An antibody Fv against a Streptomyces anti-sigma factor antagonist

The starting design is an antibody Fv: VH: QVQLVQSGAEVKKPGASVKVSCKASGYTFTDGIINWMRQAPGQGLEWMGWINTKSRVTTYADKFQGRVTFTLDTSISTAYMELSRLRSDDTAVYYCARVSFRRDEGESGTAIWGQGTLVTVSS VL: DVVMTQSPLSLPVTLGQPASISCRSSQSFLHSYGALFLHWYLQKPGQSPQLLIYLLSDRASGVPDRFSGSGSGTDFTLKISRVEAEDVGVYYCMQPFHDDPTFGQGTKLEIK

Its target is an anti-sigma factor antagonist from Streptomyces: MDAPGVPAEHALLILEAPFTDPPAHVLTVRGVIGIEDEEELTGAFARATASGDPVIIDLAALSHDDELLLGLLLTAQRACRLILVGPLPPLFVQRLDRTCTHDLFSVQPSLTRALADLTS

The light chain lies along the target's helix from Glu67 to Arg78, while the heavy chain covers the end of another helix and the following loop, from Asp97 to Leu104. Numbering runs sequentially along each chain and follows no antibody scheme. All structures and binding effects here are computed rather than measured, so they may be mistaken. Each mutant is built from, and compared with, the best design so far, called the template.

1. In what direction, if any, would light-chain L55Q with P96S move binding? Prediction: Downward. In the template, light-chain Leu55 rests against target Leu74 and has a backbone hydrogen bond with target Arg78, while light-chain Pro96 only grazes target Arg98 and Thr99. The mutant cannot be placed reliably, so its contacts are unknown and neither substitution can be singled out.

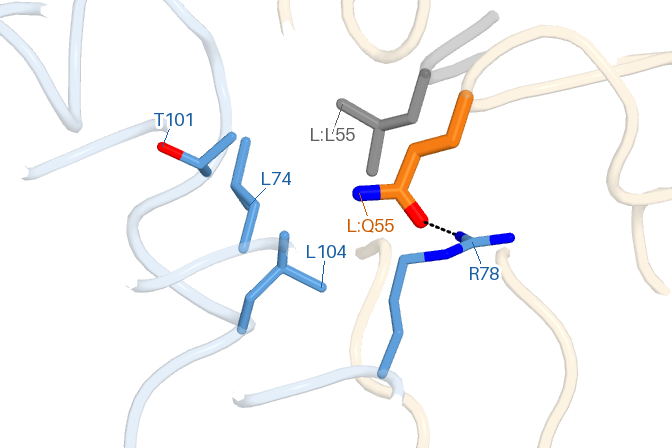
Light-chain L55Q near target Leu74, Arg78, Thr101 and Leu104, with the old side chain gray, the new one orange and target residues blue. Each close-up shows one of several predicted models, with close polar atoms joined by dashes; the description keeps to bonds found in a majority of the models.

2. Would leaving light-chain D58Y off the panel mean missing a better binder? Prediction: No, binding declines. Light-chain Asp58 forms a salt bridge with target Arg78. Tyrosine is bulky and neutral, so losing the charge pair is a likely cause, though there is no dependable model of the mutant complex to confirm it.

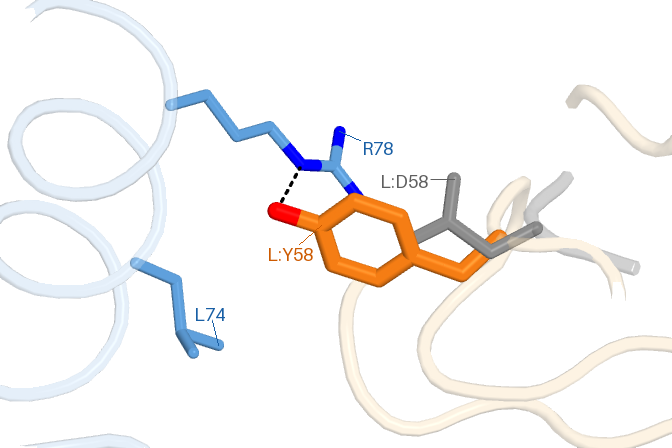
Light-chain D58Y beside target Leu74 and Arg78.

3. Does the mutant with heavy-chain S100D and R103L lose or gain affinity? Prediction: It loses affinity. Heavy-chain Ser100 hydrogen-bonds to target Asp103, and heavy-chain Arg103 leans on target Leu104. The new aspartate may repel the target's aspartate, but the mutant's position is uncertain and the leucine could also contribute.

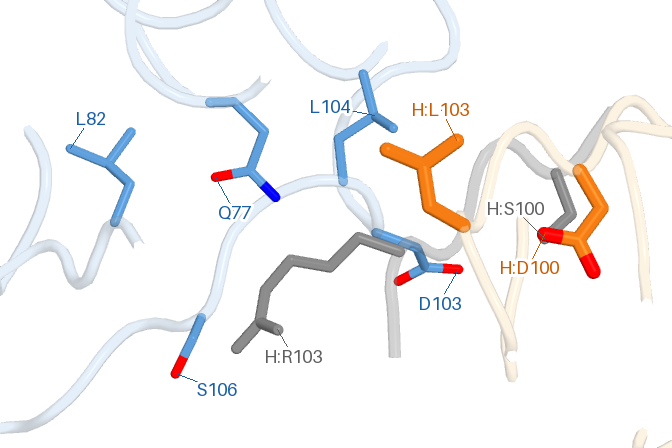
Heavy-chain S100D and R103L near target Gln77, Asp103 and Leu104.

4. Is there any binding benefit from heavy-chain W50Y with light-chain F37Q? Prediction: Yes, and this mutant becomes the template. Heavy-chain Tyr50 keeps the tryptophan's contacts with target Asp97 and Arg98 and adds a hydrogen bond to the backbone of target Gln94. Light-chain Gln37 still meets target Leu74 and Thr99 but gives up the phenylalanine's contacts with Leu70 and Thr101. Nearby, light-chain Tyr33 gains contact with target Thr42. A ring that both packs and donates a hydrogen bond plausibly helps, but the gain belongs to the pair.

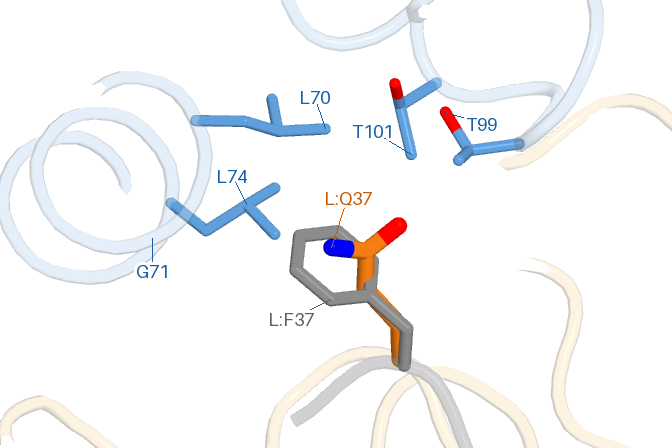
Light-chain F37Q among target Leu70, Leu74, Thr99 and Thr101.

5. Which way, if at all, would heavy-chain N52Y move binding? Prediction: Sharply downward. Heavy-chain Asn52 hydrogen-bonds to target Asp97, and with tyrosine there the Fv finds no convincing fit. Probably a compact amide suits this spot, whereas a large ring crowds it and carries its hydroxyl too far out.

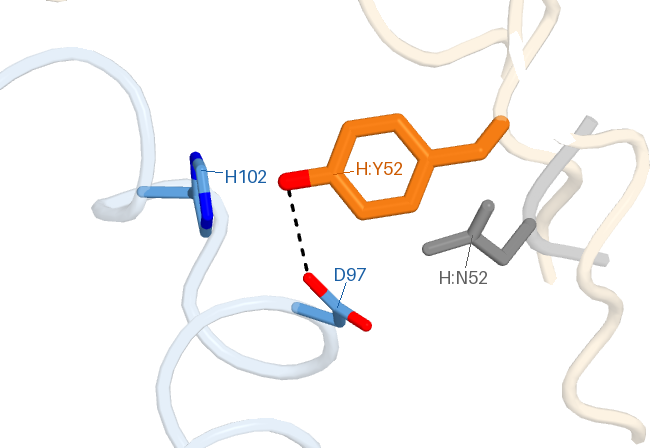
Heavy-chain N52Y with target Asp97 and His102.

6. Suppose we drop heavy-chain V99L with R103V from the panel. Do we miss a better binder? Prediction: No, binding weakens. Heavy-chain Leu99 touches target Cys100 just as valine does. Heavy-chain Arg103 lies against target Arg78 and Leu104, while the short Val103 holds no lasting contact. Removing a positive charge near target Arg78 sounds helpful, but the lost reach or the reshaped position 99 may outweigh that relief.

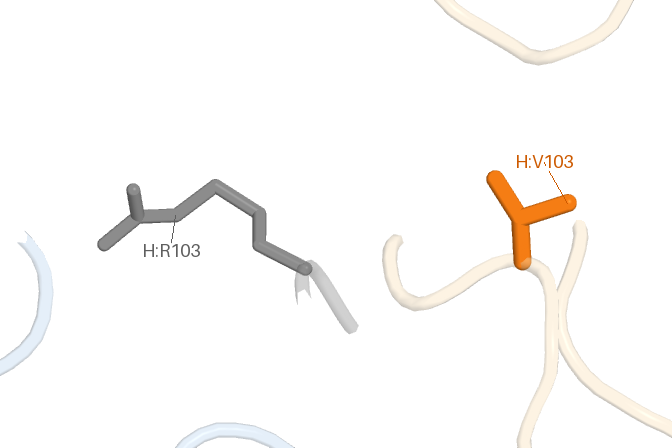
Heavy-chain R103V, with the old binder overlaid on the new pose and no target residue near enough to draw.

7. Do heavy-chain R102G and R103S together lose or gain affinity? Prediction: Neither, and the template stays. Heavy-chain Arg102 contacts target Asp103, and its neighbor contacts target Arg78 and Leu104; glycine and serine merely brush this area. Heavy-chain Phe101 also trades target Leu104 for Thr99. The contacts do not explain why shedding two long side chains costs so little.

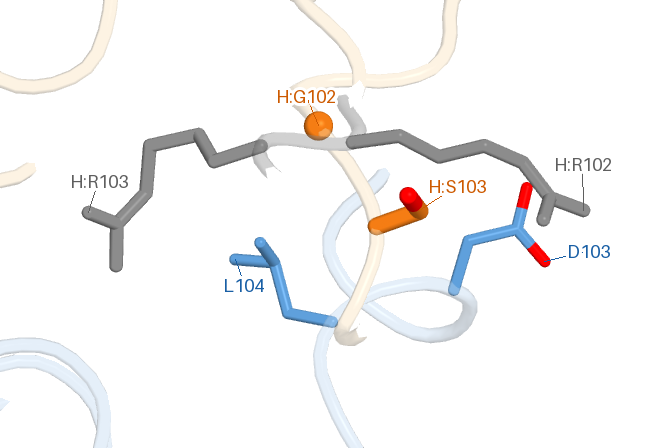
Heavy-chain R102G and R103S near target Asp103 and Leu104, with the old binder overlaid on the new pose.

8. Does light-chain P96S alone bring any binding benefit? Prediction: Yes, and it joins the template. Light-chain Pro96 at this stage touches target Thr99 and has a backbone hydrogen bond with target Arg98. Serine keeps only the Thr99 contact, but light-chain His98 now reaches target Glu67. Releasing proline's constraint may let the loop settle better. This also casts suspicion on L55Q in mutant 1, although the template there is different.

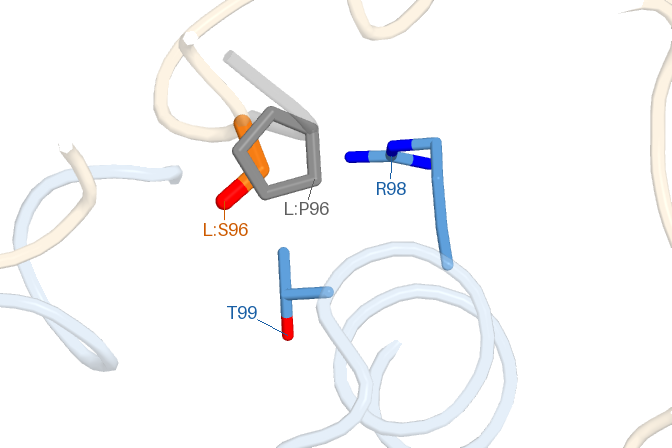
Light-chain P96S beside target Arg98 and Thr99.

9. Where would heavy-chain V99I with light-chain P101E take binding? Prediction: It stays about level, and neither is kept. Heavy-chain Ile99 preserves the contact with target Cys100. Light-chain Glu101 keeps proline's contact with target Arg98 and adds a salt bridge to it. Elsewhere, heavy-chain Ile33 meets target His102 and light-chain Ser57 hydrogen-bonds to target Arg78, while heavy-chain Phe101 leaves target Leu104. The new charge pair may only repay the cost of stripping water from it.

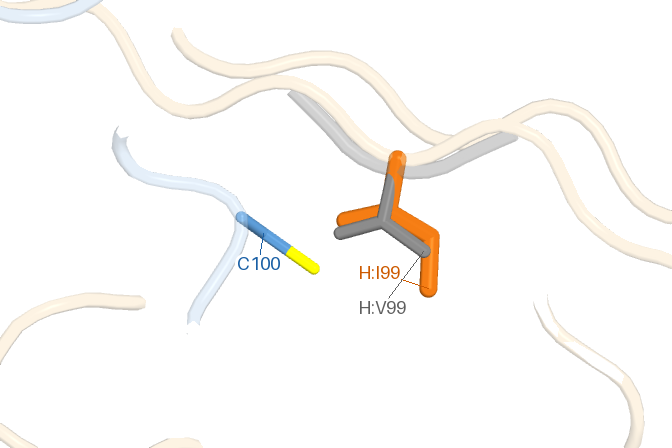
Heavy-chain V99I next to target Cys100.

10. If we skip heavy-chain Y50D with F101E, do we pass up a better binder? Prediction: No, binding falls steeply. Heavy-chain Tyr50 engages target Gln94, Asp97 and Arg98, while heavy-chain Phe101 covers target Cys100 and Leu104 and pairs its backbone with that of Cys100. No trustworthy arrangement emerges for the mutant. Swapping both rings for acids probably removes packing and brings negative charge near target Asp97 and Asp103.

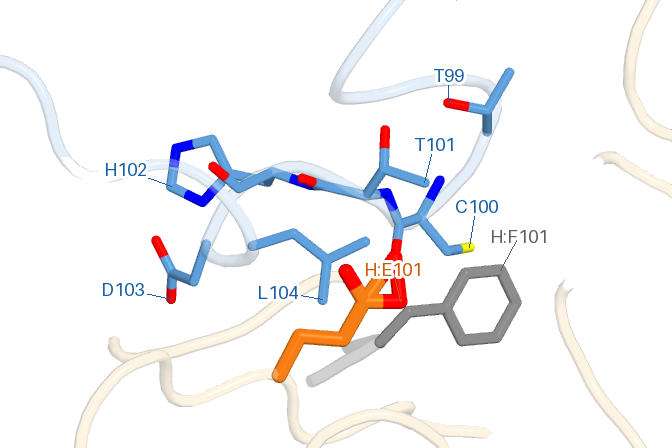
Heavy-chain F101E along target residues Thr99 to Leu104.

11. Is affinity lost or gained with heavy-chain R102K and light-chain A35D? Prediction: It is gained, and both pass into the template. Heavy-chain Lys102 sits against target Asp103 as arginine does, and light-chain position 35 has no stable target contact before or after. The differences lie elsewhere: heavy-chain Ile33 picks up target His102, and light-chain Ser32 and Leu36 pick up target Glu67 and Arg78, respectively. Meanwhile heavy-chain Phe101 loses target Leu104, and light-chain Tyr33 and Leu36 lose target Thr75. The effect seems indirect and cannot be assigned to either substitution.

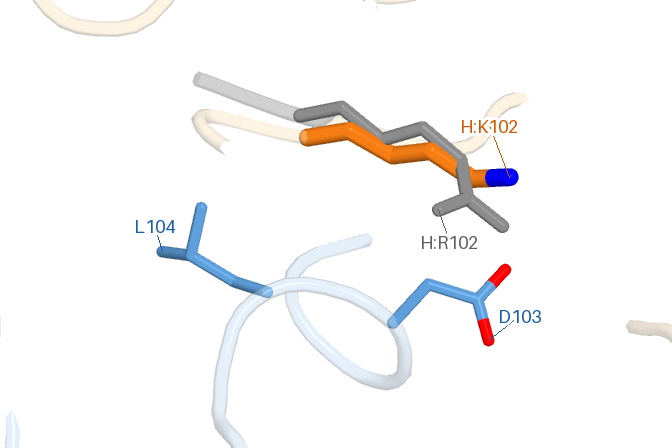
Heavy-chain R102K with target Asp103 and Leu104.

12. Any binding benefit from heavy-chain V57S with S100M? Prediction: None, the pair is a liability. Heavy-chain Ser57 loses valine's contact with target Gln94, and heavy-chain Met100 only skims target Asp103, where serine makes a hydrogen bond. Heavy-chain Phe101 also loses its backbone bond to target Cys100, and heavy-chain Lys102 leaves target Asp103. New contacts with target Gln77 and Leu104 apparently do not compensate. Together with mutant 3, this suggests that heavy-chain position 100 prefers a small, neutral hydrogen-bond donor.

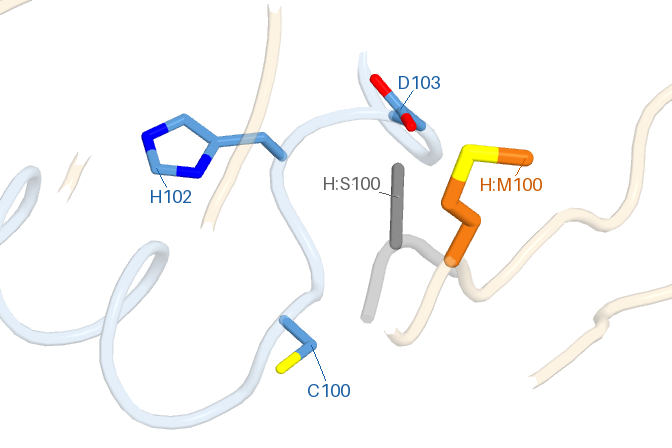
Heavy-chain S100M near target Cys100, His102 and Asp103.

13. In what direction would heavy-chain R103S alone move binding? Prediction: Downward. Heavy-chain Arg103 lies along target Arg78 and Leu104, whereas serine scarcely reaches target Gln77 and Leu104. In this template, the long side chain's packing seems worth the nearby like charge. That value appears to depend on context, since the same substitution alongside R102G changes little in mutant 7.

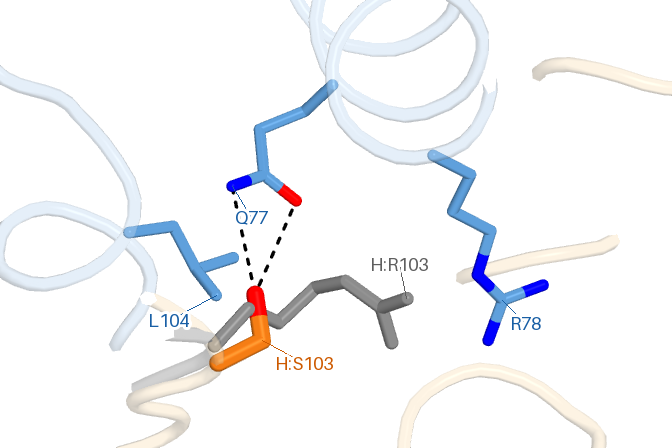
Heavy-chain R103S beside target Gln77, Arg78 and Leu104.

14. Would setting aside heavy-chain F101H with light-chain S32F cost us a better binder? Prediction: No, this one binds less well. Heavy-chain His101 keeps phenylalanine's interactions with target Cys100 and adds a hydrogen bond to the backbone of target Thr99. Light-chain Phe32 touches target Glu67 as serine does, while light-chain Leu55 loses target Leu104. Burying a more polar ring, or setting a greasy one beside an acid, may cost more than the new bond returns.

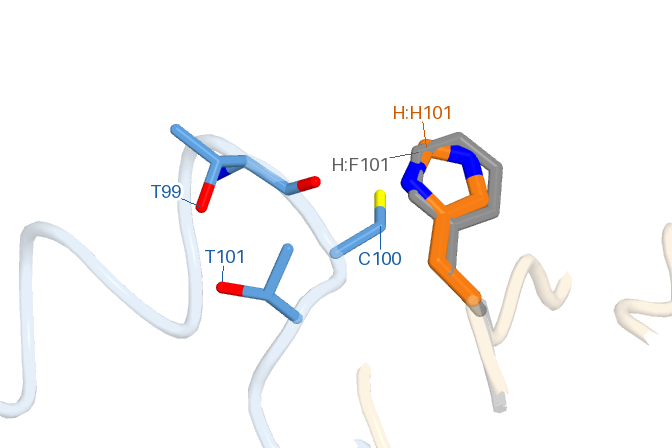
Heavy-chain F101H with target Thr99, Cys100 and Thr101.

15. Does heavy-chain V57R lose or gain affinity relative to the template? Prediction: It loses affinity. Heavy-chain Val57 fits against target Gln94, but arginine makes only glancing contact with target Val93, Gln94 and Asp97, and no salt bridge forms. Light-chain Ser32 also slips off target Glu67. As in mutant 12, compact nonpolar packing seems the better match here.

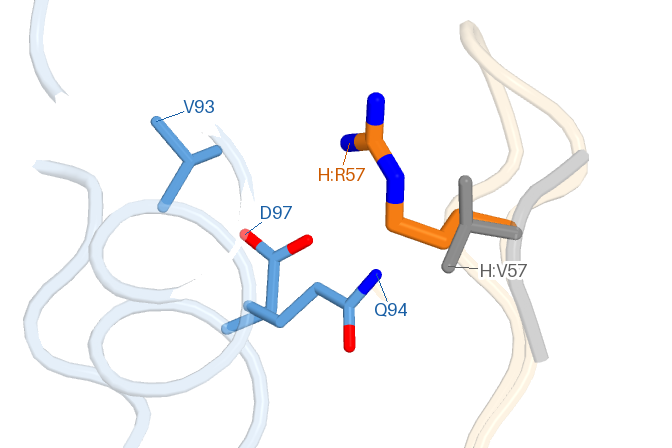
Heavy-chain V57R near target Val93, Gln94 and Asp97.

16. Does binding benefit from heavy-chain V99L on its own? Prediction: No, it suffers. Both side chains touch target Cys100. Light-chain Ser32 loses target Glu67, yet light-chain Phe97 gains it, light-chain Tyr33 regains target Thr75, and heavy-chain Arg103 hydrogen-bonds to the backbone of target Leu74. These contacts do not account for the decline. Since isoleucine appears tolerated in mutant 9, branching close to the backbone may matter.

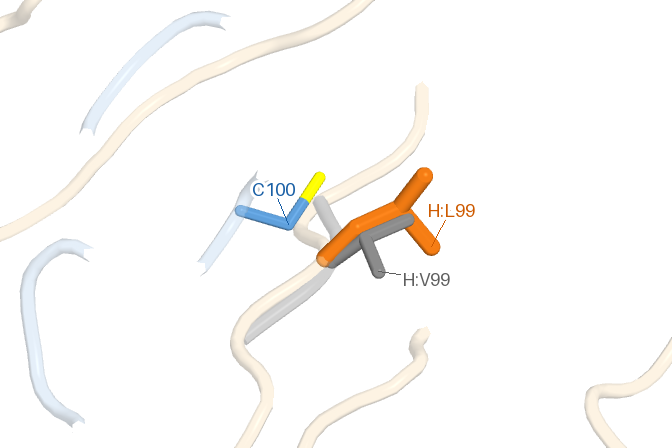
Heavy-chain V99L next to target Cys100.

17. Which way would light-chain S32Y with L55E move binding? Prediction: Far downward. Light-chain Tyr32 loses serine's contact with target Glu67. Light-chain Leu55 nestles against target Leu74 and Leu104 and has a backbone bond with target Arg78, but glutamate hardly engages them. The backbone bond to target Cys100 and contacts with target Arg98 and Thr42 also go, despite new ones at target Leu104 and Glu67. A charge probably suits the leucine patch poorly, echoing mutant 1, though the tyrosine may share the blame.

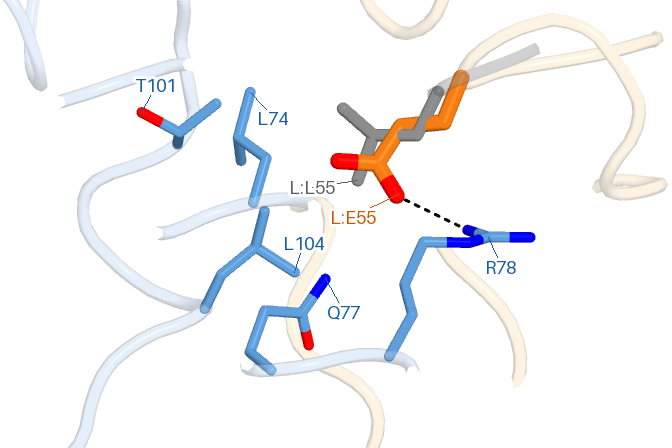
Light-chain L55E among target Leu74, Arg78, Thr101 and Leu104.

The best design overall is mutant 11: VH: QVQLVQSGAEVKKPGASVKVSCKASGYTFTDGIINWMRQAPGQGLEWMGYINTKSRVTTYADKFQGRVTFTLDTSISTAYMELSRLRSDDTAVYYCARVSFKRDEGESGTAIWGQGTLVTVSS VL: DVVMTQSPLSLPVTLGQPASISCRSSQSFLHSYGDLQLHWYLQKPGQSPQLLIYLLSDRASGVPDRFSGSGSGTDFTLKISRVEAEDVGVYYCMQSFHDDPTFGQGTKLEIK

It carries heavy-chain W50Y and R102K with light-chain A35D, F37Q and P96S. It is predicted to bind far better than the starting design, and its interface is modelled with confidence.

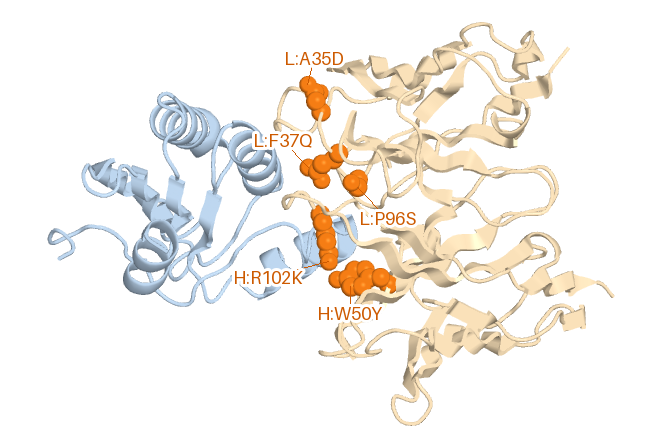
The whole final complex, with the target pale blue, the binder pale orange and side chains that differ from the start as orange spheres.

So what does this target want from a binder? On the heavy chain, the predictions favor an aromatic Tyr50 over target Asp97 and Arg98, a compact Val57 at target Gln94, and Val99 and Phe101 around target Cys100. Small hydrogen-bond donors, heavy-chain Asn52 and Ser100, suit target Asp97 and Asp103. Long side chains at heavy-chain positions 102 and 103 fit, but seem less essential.

On the light chain, the predictions favor Tyr33 along the target helix, nonpolar Leu55 against target Leu74 and Leu104, acidic Asp58 facing target Arg78, and serine over proline at position 96. That serine is the only improvement isolated by a single substitution; the others arrive in pairs.

The modelled results argue against tyrosine at heavy-chain position 52 or light-chain position 58, and against arginine at heavy-chain position 57 or leucine at heavy-chain position 99. From paired substitutions, they also warn against large rings at light-chain position 32 and against acids in place of the aromatic and leucine contacts. An added hydrogen bond or salt bridge is no guarantee of better predicted binding.